The target was the molybdopterin synthase catalytic subunit from Candidatus Methylacidithermus pantelleriae.

Target sequence: MGRILTQRDGPMEISVRLTSHPLESWELSFPLDGSSGVVLVFYGVVRREEQNHWIEALHYEAYETMAKEELFRICQELGKRYPCQRVEVVHRVGKVPVGEASLGIRVFARHRSEALGLLTELVDRLKERVPIWKAPCTINNS

Starting minibinder sequence: QKFDVEEVKKIAKEMLKKTKNPKKIKLWLQALDIFEEMEKKGESGFDSPLYKEFIEVTKELKKLQ

This is the structural model for those sequences.
């Protein structure tokens, strides 16, 4: 008779996606198995001021396979230092209007110290080295 | 794990059409050179030295963003 053999000490779960569609709001779902004490949600949102002028959107360009693999590898590396349970990353590509999120990160952990540490370094490394580029963009450039 | 070198070259060419910054143009041309060498050597893995070179170019591009 097999019981649930959930590995509490298993490697961190990693989910990485790129999408051309608006990010859906993450609602907290609570039937976690009782092992998580922290859930963090981070959104990077497009602001209307960009380098001294008003914009209507940002355009994000990426090669999906490279960006996903680089993000996945960053998460793996950080998981060795910050023993979180799960990290989810979604980045939008194409035109992202002002006020919409271009980046979403959700972290599940036992305690806040590893969750905050992972989130902070993940955002820093994403902005530093992941091949996702924002380009100047106006919706009505005629 | 390997990536499609033709797709990454296409993206680099699209970025070249969009930028007028001379430093960014130089960096995207370096990326194209790296991708062409990947094709010549059949080397498109994520652990390859050429991929690591592209990541360094990416870091420089991100500093200019």
């Amino acid at each position: 008779m097999g019981r649930i053999l959930t590995q509490r000490d298993g490697p961190m779960e990693i989910s990485v996606r790129l999408t051309s569609h608006p990010l859906e709001s993450w609602e907290l779902s609570f039937p976690l198995d009782g092992s998580s004490g922290v859930v963090l949600v981070f959104y990077g949102v497009v602001r209307r001021e960009e380098q001294n002028h008003w914009i209507e959107a940002l355009h994000y360009e990426a090669y999906e396979t490279m960006a996903k693999e680089e993000l996945f590898r960053i998460c793996q590396e950080l998981g060795k230092r910050y023993p979180c349970q799960r990290v989810e990353v979604v980045h939008r590509v194409g035109k992202v209007p002002v006020g919409e999120a271009s980046l979403g990160i959700r972290v599940f952990a036992r305690h806040r110290s590893e969750a905050l540490g992972l989130l902070t370094e993940l955002v820093d490394r994403l902005k530093e080295r992941v091949p996702i580029w924002k380009a100047p963009c106006t919706i009505n450039n005629s | 794990q390997k990536f499609d070198v033709e797709e990454v070259k296409k993206i680099a060419k699209e970025m070249l059409k969009k930028t007028k910054n001379p430093k960014k143009i130089k960096l995207w041309l370096q990326a194209l050179d790296i991708f062409e060498e990947m094709e010549k050597k059949g080397e498109s893995g994520f652990d390859s030295p050429l991929y690591k070179e592209f990541i360094e170019v990416t870091k420089e591009l991100k500093k200019l963003q």

Every structure and every change in binding that follows is a computational prediction, not a measurement.

## Mutant 1

We begin with three swaps in the binder: E7R, W28I and F46N. The predicted outcome for binding was a decline. R7, in helix 1, traded packing on target Y63 for a salt bridge to E64. In helix 2, I28 lost the tryptophan's contact with target W133. The loop residue F46 had covered target T65, M66 and E69, whereas N46 reached only R73. The new charge pair apparently could not repay the lost packing, and the parent sequence, our best design so far, stayed unchanged.

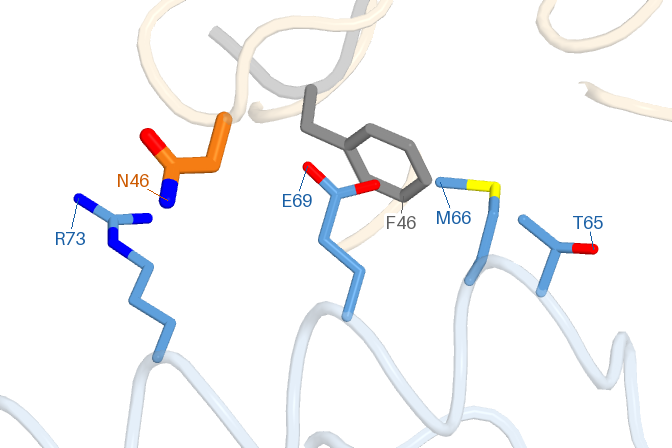
F46N beside target T65, M66, E69 and R73, with the old side chain gray, the new one orange and the target's residues blue. Dashes in these pictures mark polar contacts in a single prediction; only those that persist from model to model count as bonds in the text.

## Mutant 2

The prediction for K18L with F46V placed the pair below the parent sequence. In helix 1, L18 lay against target H59 and A135 but gave up the lysine's salt bridge to target E61. The smaller V46 touched target E69 and R73 without reaching T65 or M66, and binder D47 lost its salt bridge to R73. Neither swap was kept.

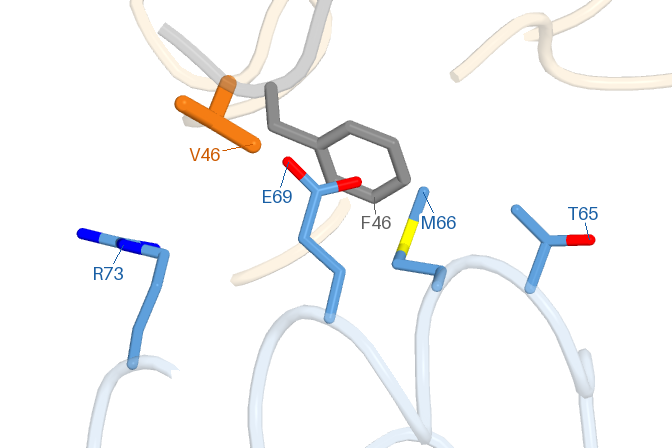
F46V with target T65, M66, E69 and R73.

## Mutant 3

In the M15F, Y51H and L61P mutant, modelled recognition of the target was far poorer, and no reliable complex emerged. Binder M15 had rested on target E61, while Y51, in helix 3, had packed against target M66 and hydrogen-bonded to E70. Binder L61 had only grazed target W133, but a proline there may have disrupted helix 3.

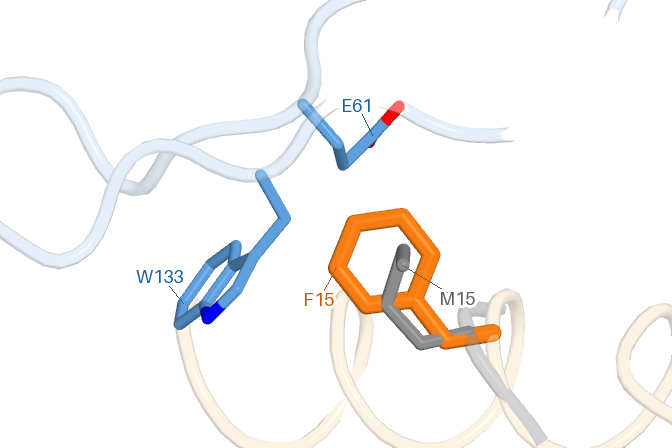
M15F laid onto the earlier design's pose, near target E61 and W133.

## Mutant 4

The F3H and K62V mutant was expected to bind far less avidly than the parent sequence. Its position on the target was uncertain, so we can reason only from what was removed. Binder F3 had leaned on target M66. K62, in helix 3, had run along target K127 and E128 and hydrogen-bonded to the backbone of V130 and I132, something a valine side chain cannot do.

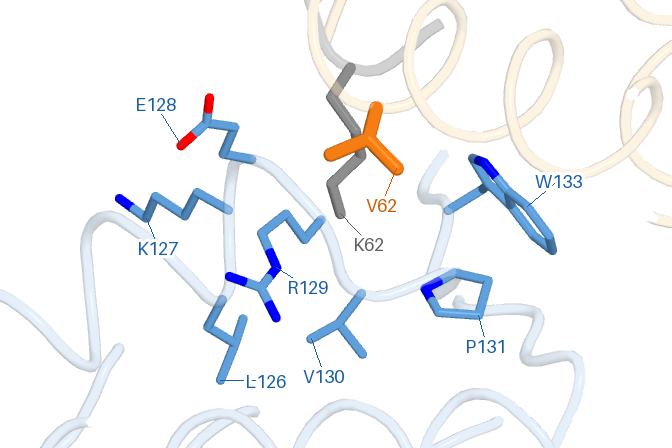
K62V beside the target stretch from L126 to P131, and W133.

## Mutant 5

Our model suggested that E7Y, Y51I and L61H together severely hindered recognition, leaving no dependable binding mode. Binder E7 had lain against target Y63, and L61 at the edge of target W133. Isoleucine at binder position 51 had neither the ring that met target M66 nor a hydroxyl for E70, a plausible cost, though not one tested alone.

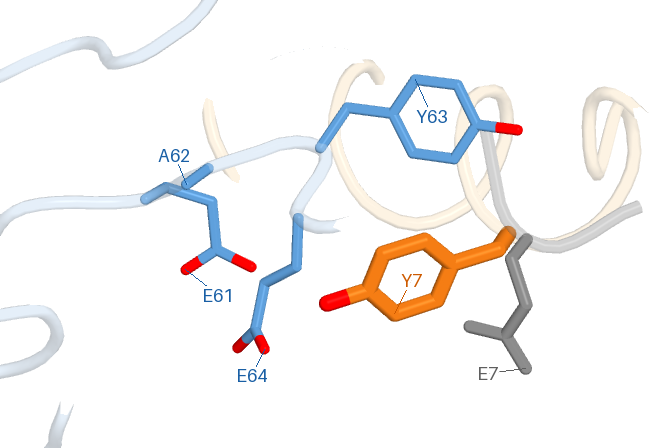
E7Y with target E61, A62, Y63 and E64.

## Mutant 6

I11L, F46H and F54R appeared to impair predicted binding greatly, and the binder could not be placed with confidence. I11 had contacted target Y63, F46 the patch around target M66, and F54, in helix 3, both M66 and W133. Arginine at binder position 54 probably put a charge in surroundings better suited to a hydrophobic ring.

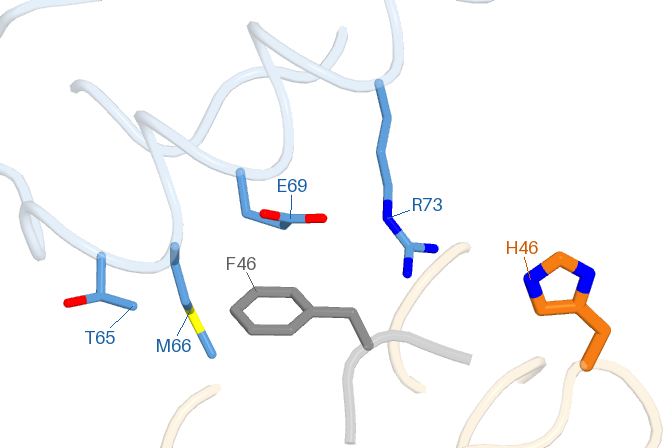
F46H laid onto the earlier design's pose, with target T65, M66, E69 and R73.

## Mutant 7

Next came I11Q and W28R, and the computed outcome was a steep decline, with no trustworthy structure to inspect. Binder I11 and W28 had packed against the target aromatics Y63 and W133, respectively. Making both polar at once may have left too little hydrophobic surface facing those rings.

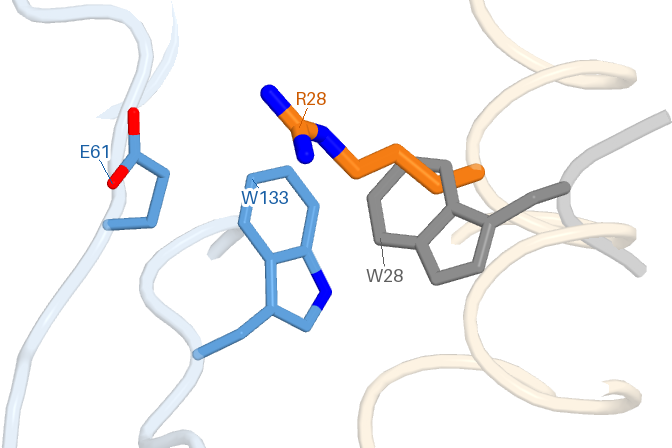
W28R laid onto the earlier design's pose, near target E61 and W133.

## Mutant 8

The calculation put T19G, N21H and A31G far below the parent sequence, which was still the starting design. None of the original residues had held a steady contact with the target, and the mutant had no convincing placement, so contacts did not explain this result. Glycines in the loop at 19 and within helix 2 at 31 might have loosened the binder's own fold.

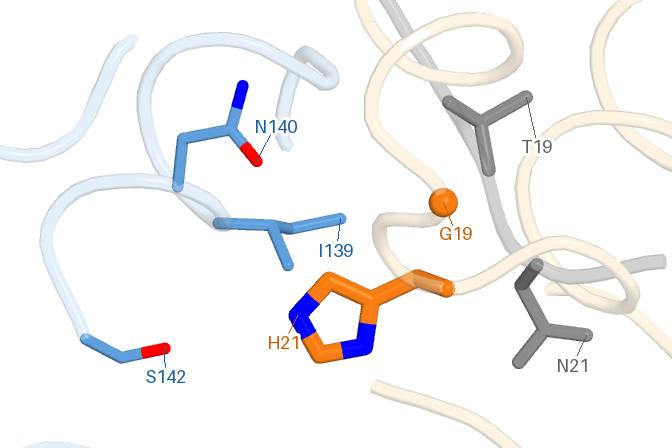
N21H and T19G with target I139, N140 and S142.

## Mutant 9

With S48T and K59I, predicted recognition of the target was better. Binder loop position 48 made no lasting contact before or after. In helix 3, K59 had packed against target E128 and R129, bringing its positive charge close to the arginine's. Isoleucine kept the packing and presumably relieved the repulsion. Elsewhere, binder A12 gained a backbone hydrogen bond to target Y63, and binder T58 reached target W133. Both swaps entered the parent sequence.

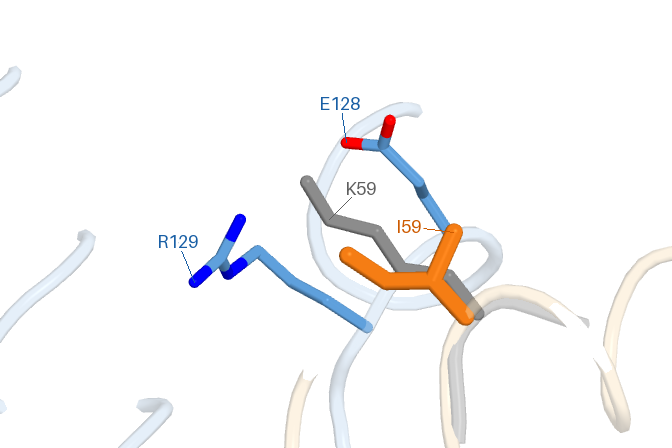
K59I against target E128 and R129.

## Mutant 10

The F54I, I59R and Q65L mutant was predicted to bind much less avidly than the new parent sequence. Binder R59 did form a salt bridge with target E128. But I54 kept only target M66, where the phenylalanine had also reached Y63, and the terminal L65 lost the glutamine's hydrogen bonds to target Q51 and K134. As in the first mutant, an added salt bridge did not rescue the set.

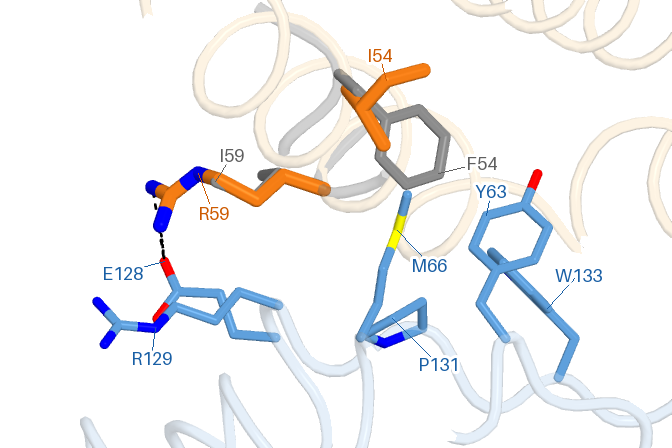
I59R and F54I with target Y63, M66, E128, R129, P131 and W133.

## Mutant 11

Our model suggested that A31M with F35L, both in helix 2, enhanced recognition. Where alanine had made no steady contact, the longer M31 reached target W133, while L35 gave up the phenylalanine's contact with target Y63. Binder F3 and E7 now met Y63, and I11 met W133. Fuller hydrophobic cover of that tryptophan may have been the benefit, and both swaps were carried forward.

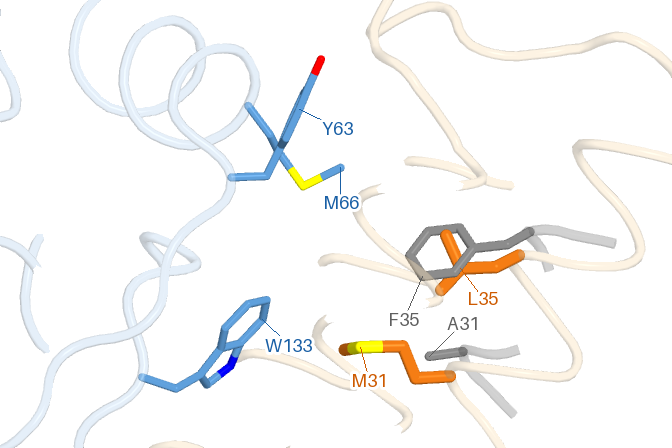
F35L and A31M with target Y63, M66 and W133.

## Mutant 12

F3V, V8E and W28R appeared to weaken modelled binding sharply. V8, in helix 1, had sat against target Y63 and M66, whereas the charged E8 held neither. V3 retained only Y63, and R28 left target W133 for a salt bridge with E61 and a hydrogen bond to Y63. The whole binder shifted, with helix 2 residues taking over Y63 from E7 and I11. The parent sequence stood.

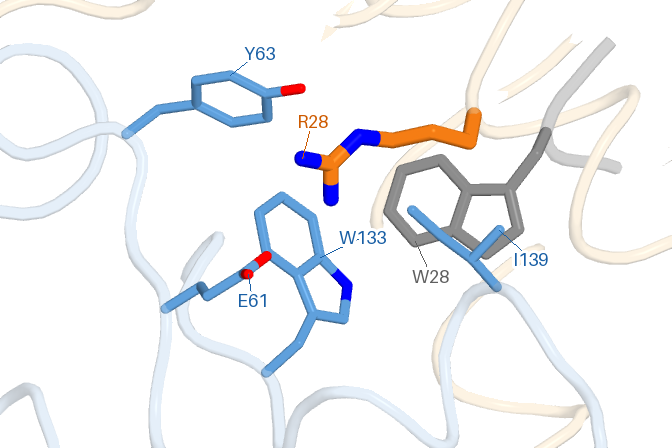
W28R with target E61, Y63, W133 and I139.

## Mutant 13

F3V and W28R then returned, this time with F46A, and the predicted outcome was an improvement. V3 settled against target M66 and E69, R28 hydrogen-bonded to target Y63, and A46 kept target E69 and R73 while releasing M66. Binder D4 gained packing and a backbone hydrogen bond with target T65. All three swaps joined the parent sequence.

Notice that this mutant and the previous one came from the same parent. The contrast pointed toward V8E as the earlier liability, although F46A also differed between them.

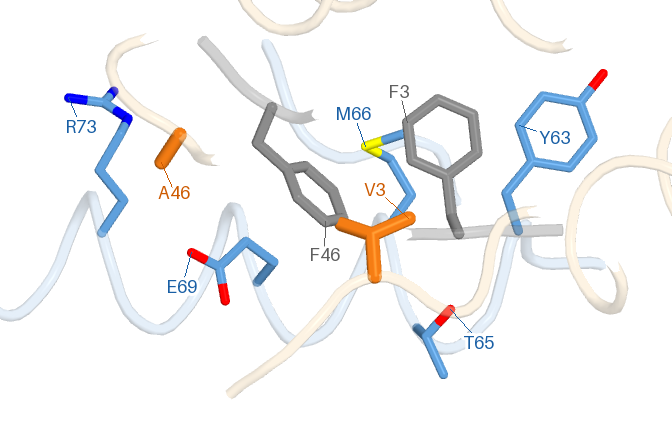
F46A and F3V with target Y63, T65, M66, E69 and R73.

## Mutant 14

The prediction for M31L, L35F and Q65E fell far below the parent sequence. L31 still touched target Y63 and W133, and F35 regained Y63. Binder E65 exchanged a hydrogen bond to target Q51 for packing on W133. Farther away, V3 lost target E69 and D4 lost target T65, so the swaps may have unseated the binder's N-terminal loop. The local contacts alone hardly explained so large a drop.

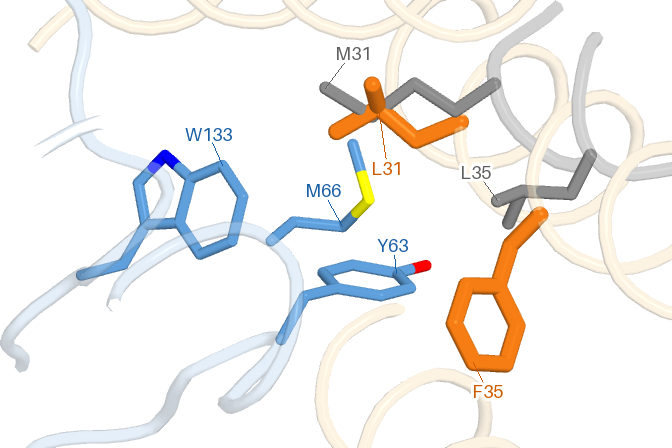
M31L and L35F with target Y63, M66 and W133.

## Mutant 15

In the A46I, K62D and Q65S mutant, computed recognition was much poorer, with no credible bound arrangement. A46 had touched target E69 and R73, and binder Q65 had bonded to target Q51. K62 had donated hydrogen bonds to the target backbone at V130 and I132. A short, negative aspartate could not take over that role, making it a likely contributor.

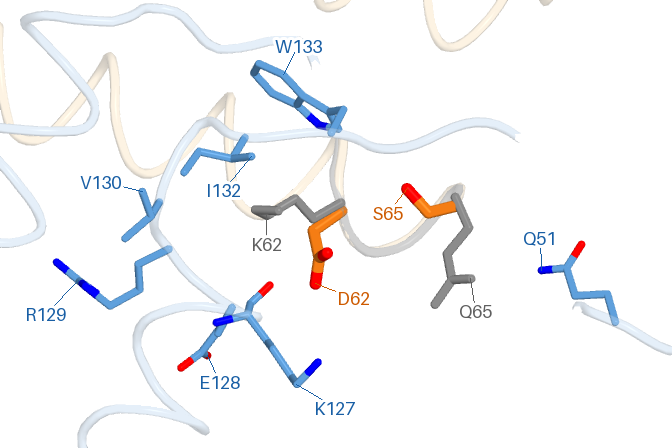
K62D and Q65S laid onto the earlier design's pose, with target Q51, K127 to V130, I132 and W133.

## Mutant 16

The A12L and I59M mutant was expected to bind far more weakly than the parent sequence. M59 lay on target E128 and R129 just as isoleucine had. In helix 1, however, L12 lost the alanine's contact with target Y63, while binder V3 came off target M66 and E69. Perhaps leucine was too bulky to let that helix sit close.

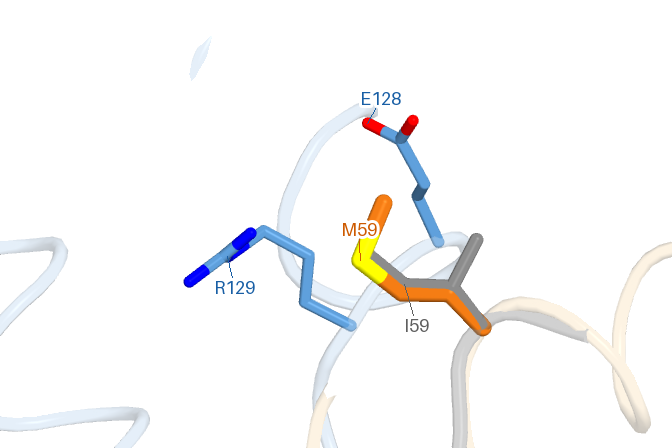
I59M against target E128 and R129.

## Mutant 17

Our model suggested that M31N with L61Y strongly hindered recognition. Binder Y61 stayed on target W133, but the shorter, polar N31 only brushed that ring, where methionine had spanned it and target Y63. The binder moved, bringing R28 onto target E61 and W133 and breaking contacts at V3 and D4. Lost hydrophobic reach at binder position 31, added bulk at 61, or both could have been responsible.

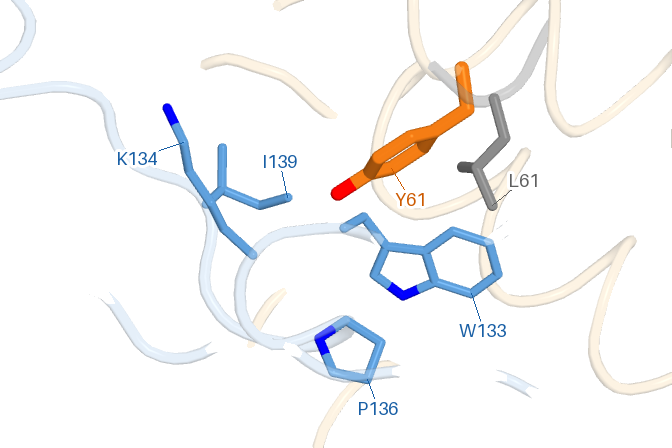
L61Y with target W133, K134, P136 and I139.

## The best design

The best design overall was mutant 13, carrying F3V, W28R, A31M, F35L, F46A, S48T and K59I. Its predicted binding was far better than the starting design's, and its interface was modelled with confidence.

Final sequence: QKVDVEEVKKIAKEMLKKTKNPKKIKLRLQMLDILEEMEKKGESGADTPLYKEFIEVTIELKKLQ

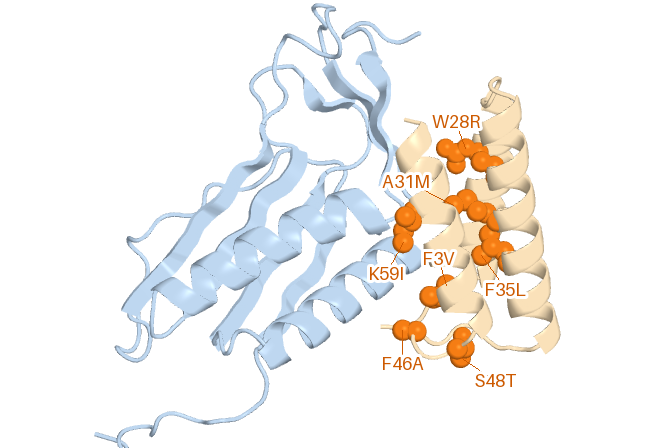
The whole final complex, with the target pale blue, the binder pale orange and the side chains that differ from the start as orange spheres.

So what did this target want? Since the swaps always came in groups, our conclusions about single positions are inferences. The predictions favored hydrophobic cover over target Y63, M66 and W133. That came from compact V8, I11 and A12 in helix 1, long, flexible M15 and M31, aromatic F54, and L61.

Around that patch, they favored tyrosine at binder position 51 to bond with target E70, lysine at 18 to pair with target E61, and lysine at 62 to reach the target backbone at V130 and I132. Uncharged isoleucine suited binder position 59, beside target R129. Large aromatics were dispensable at binder positions 3, 28 and 46, at least when valine, arginine and alanine arrived together with M31 already in place.

The predictions went against sets that put charged or polar side chains at binder positions 8, 11, 31 or 54, added bulk at 12, replaced Y51 or K62, or introduced proline or glycine into a helix. They also disfavored sets that gained a salt bridge while giving up packing on the central hydrophobic patch.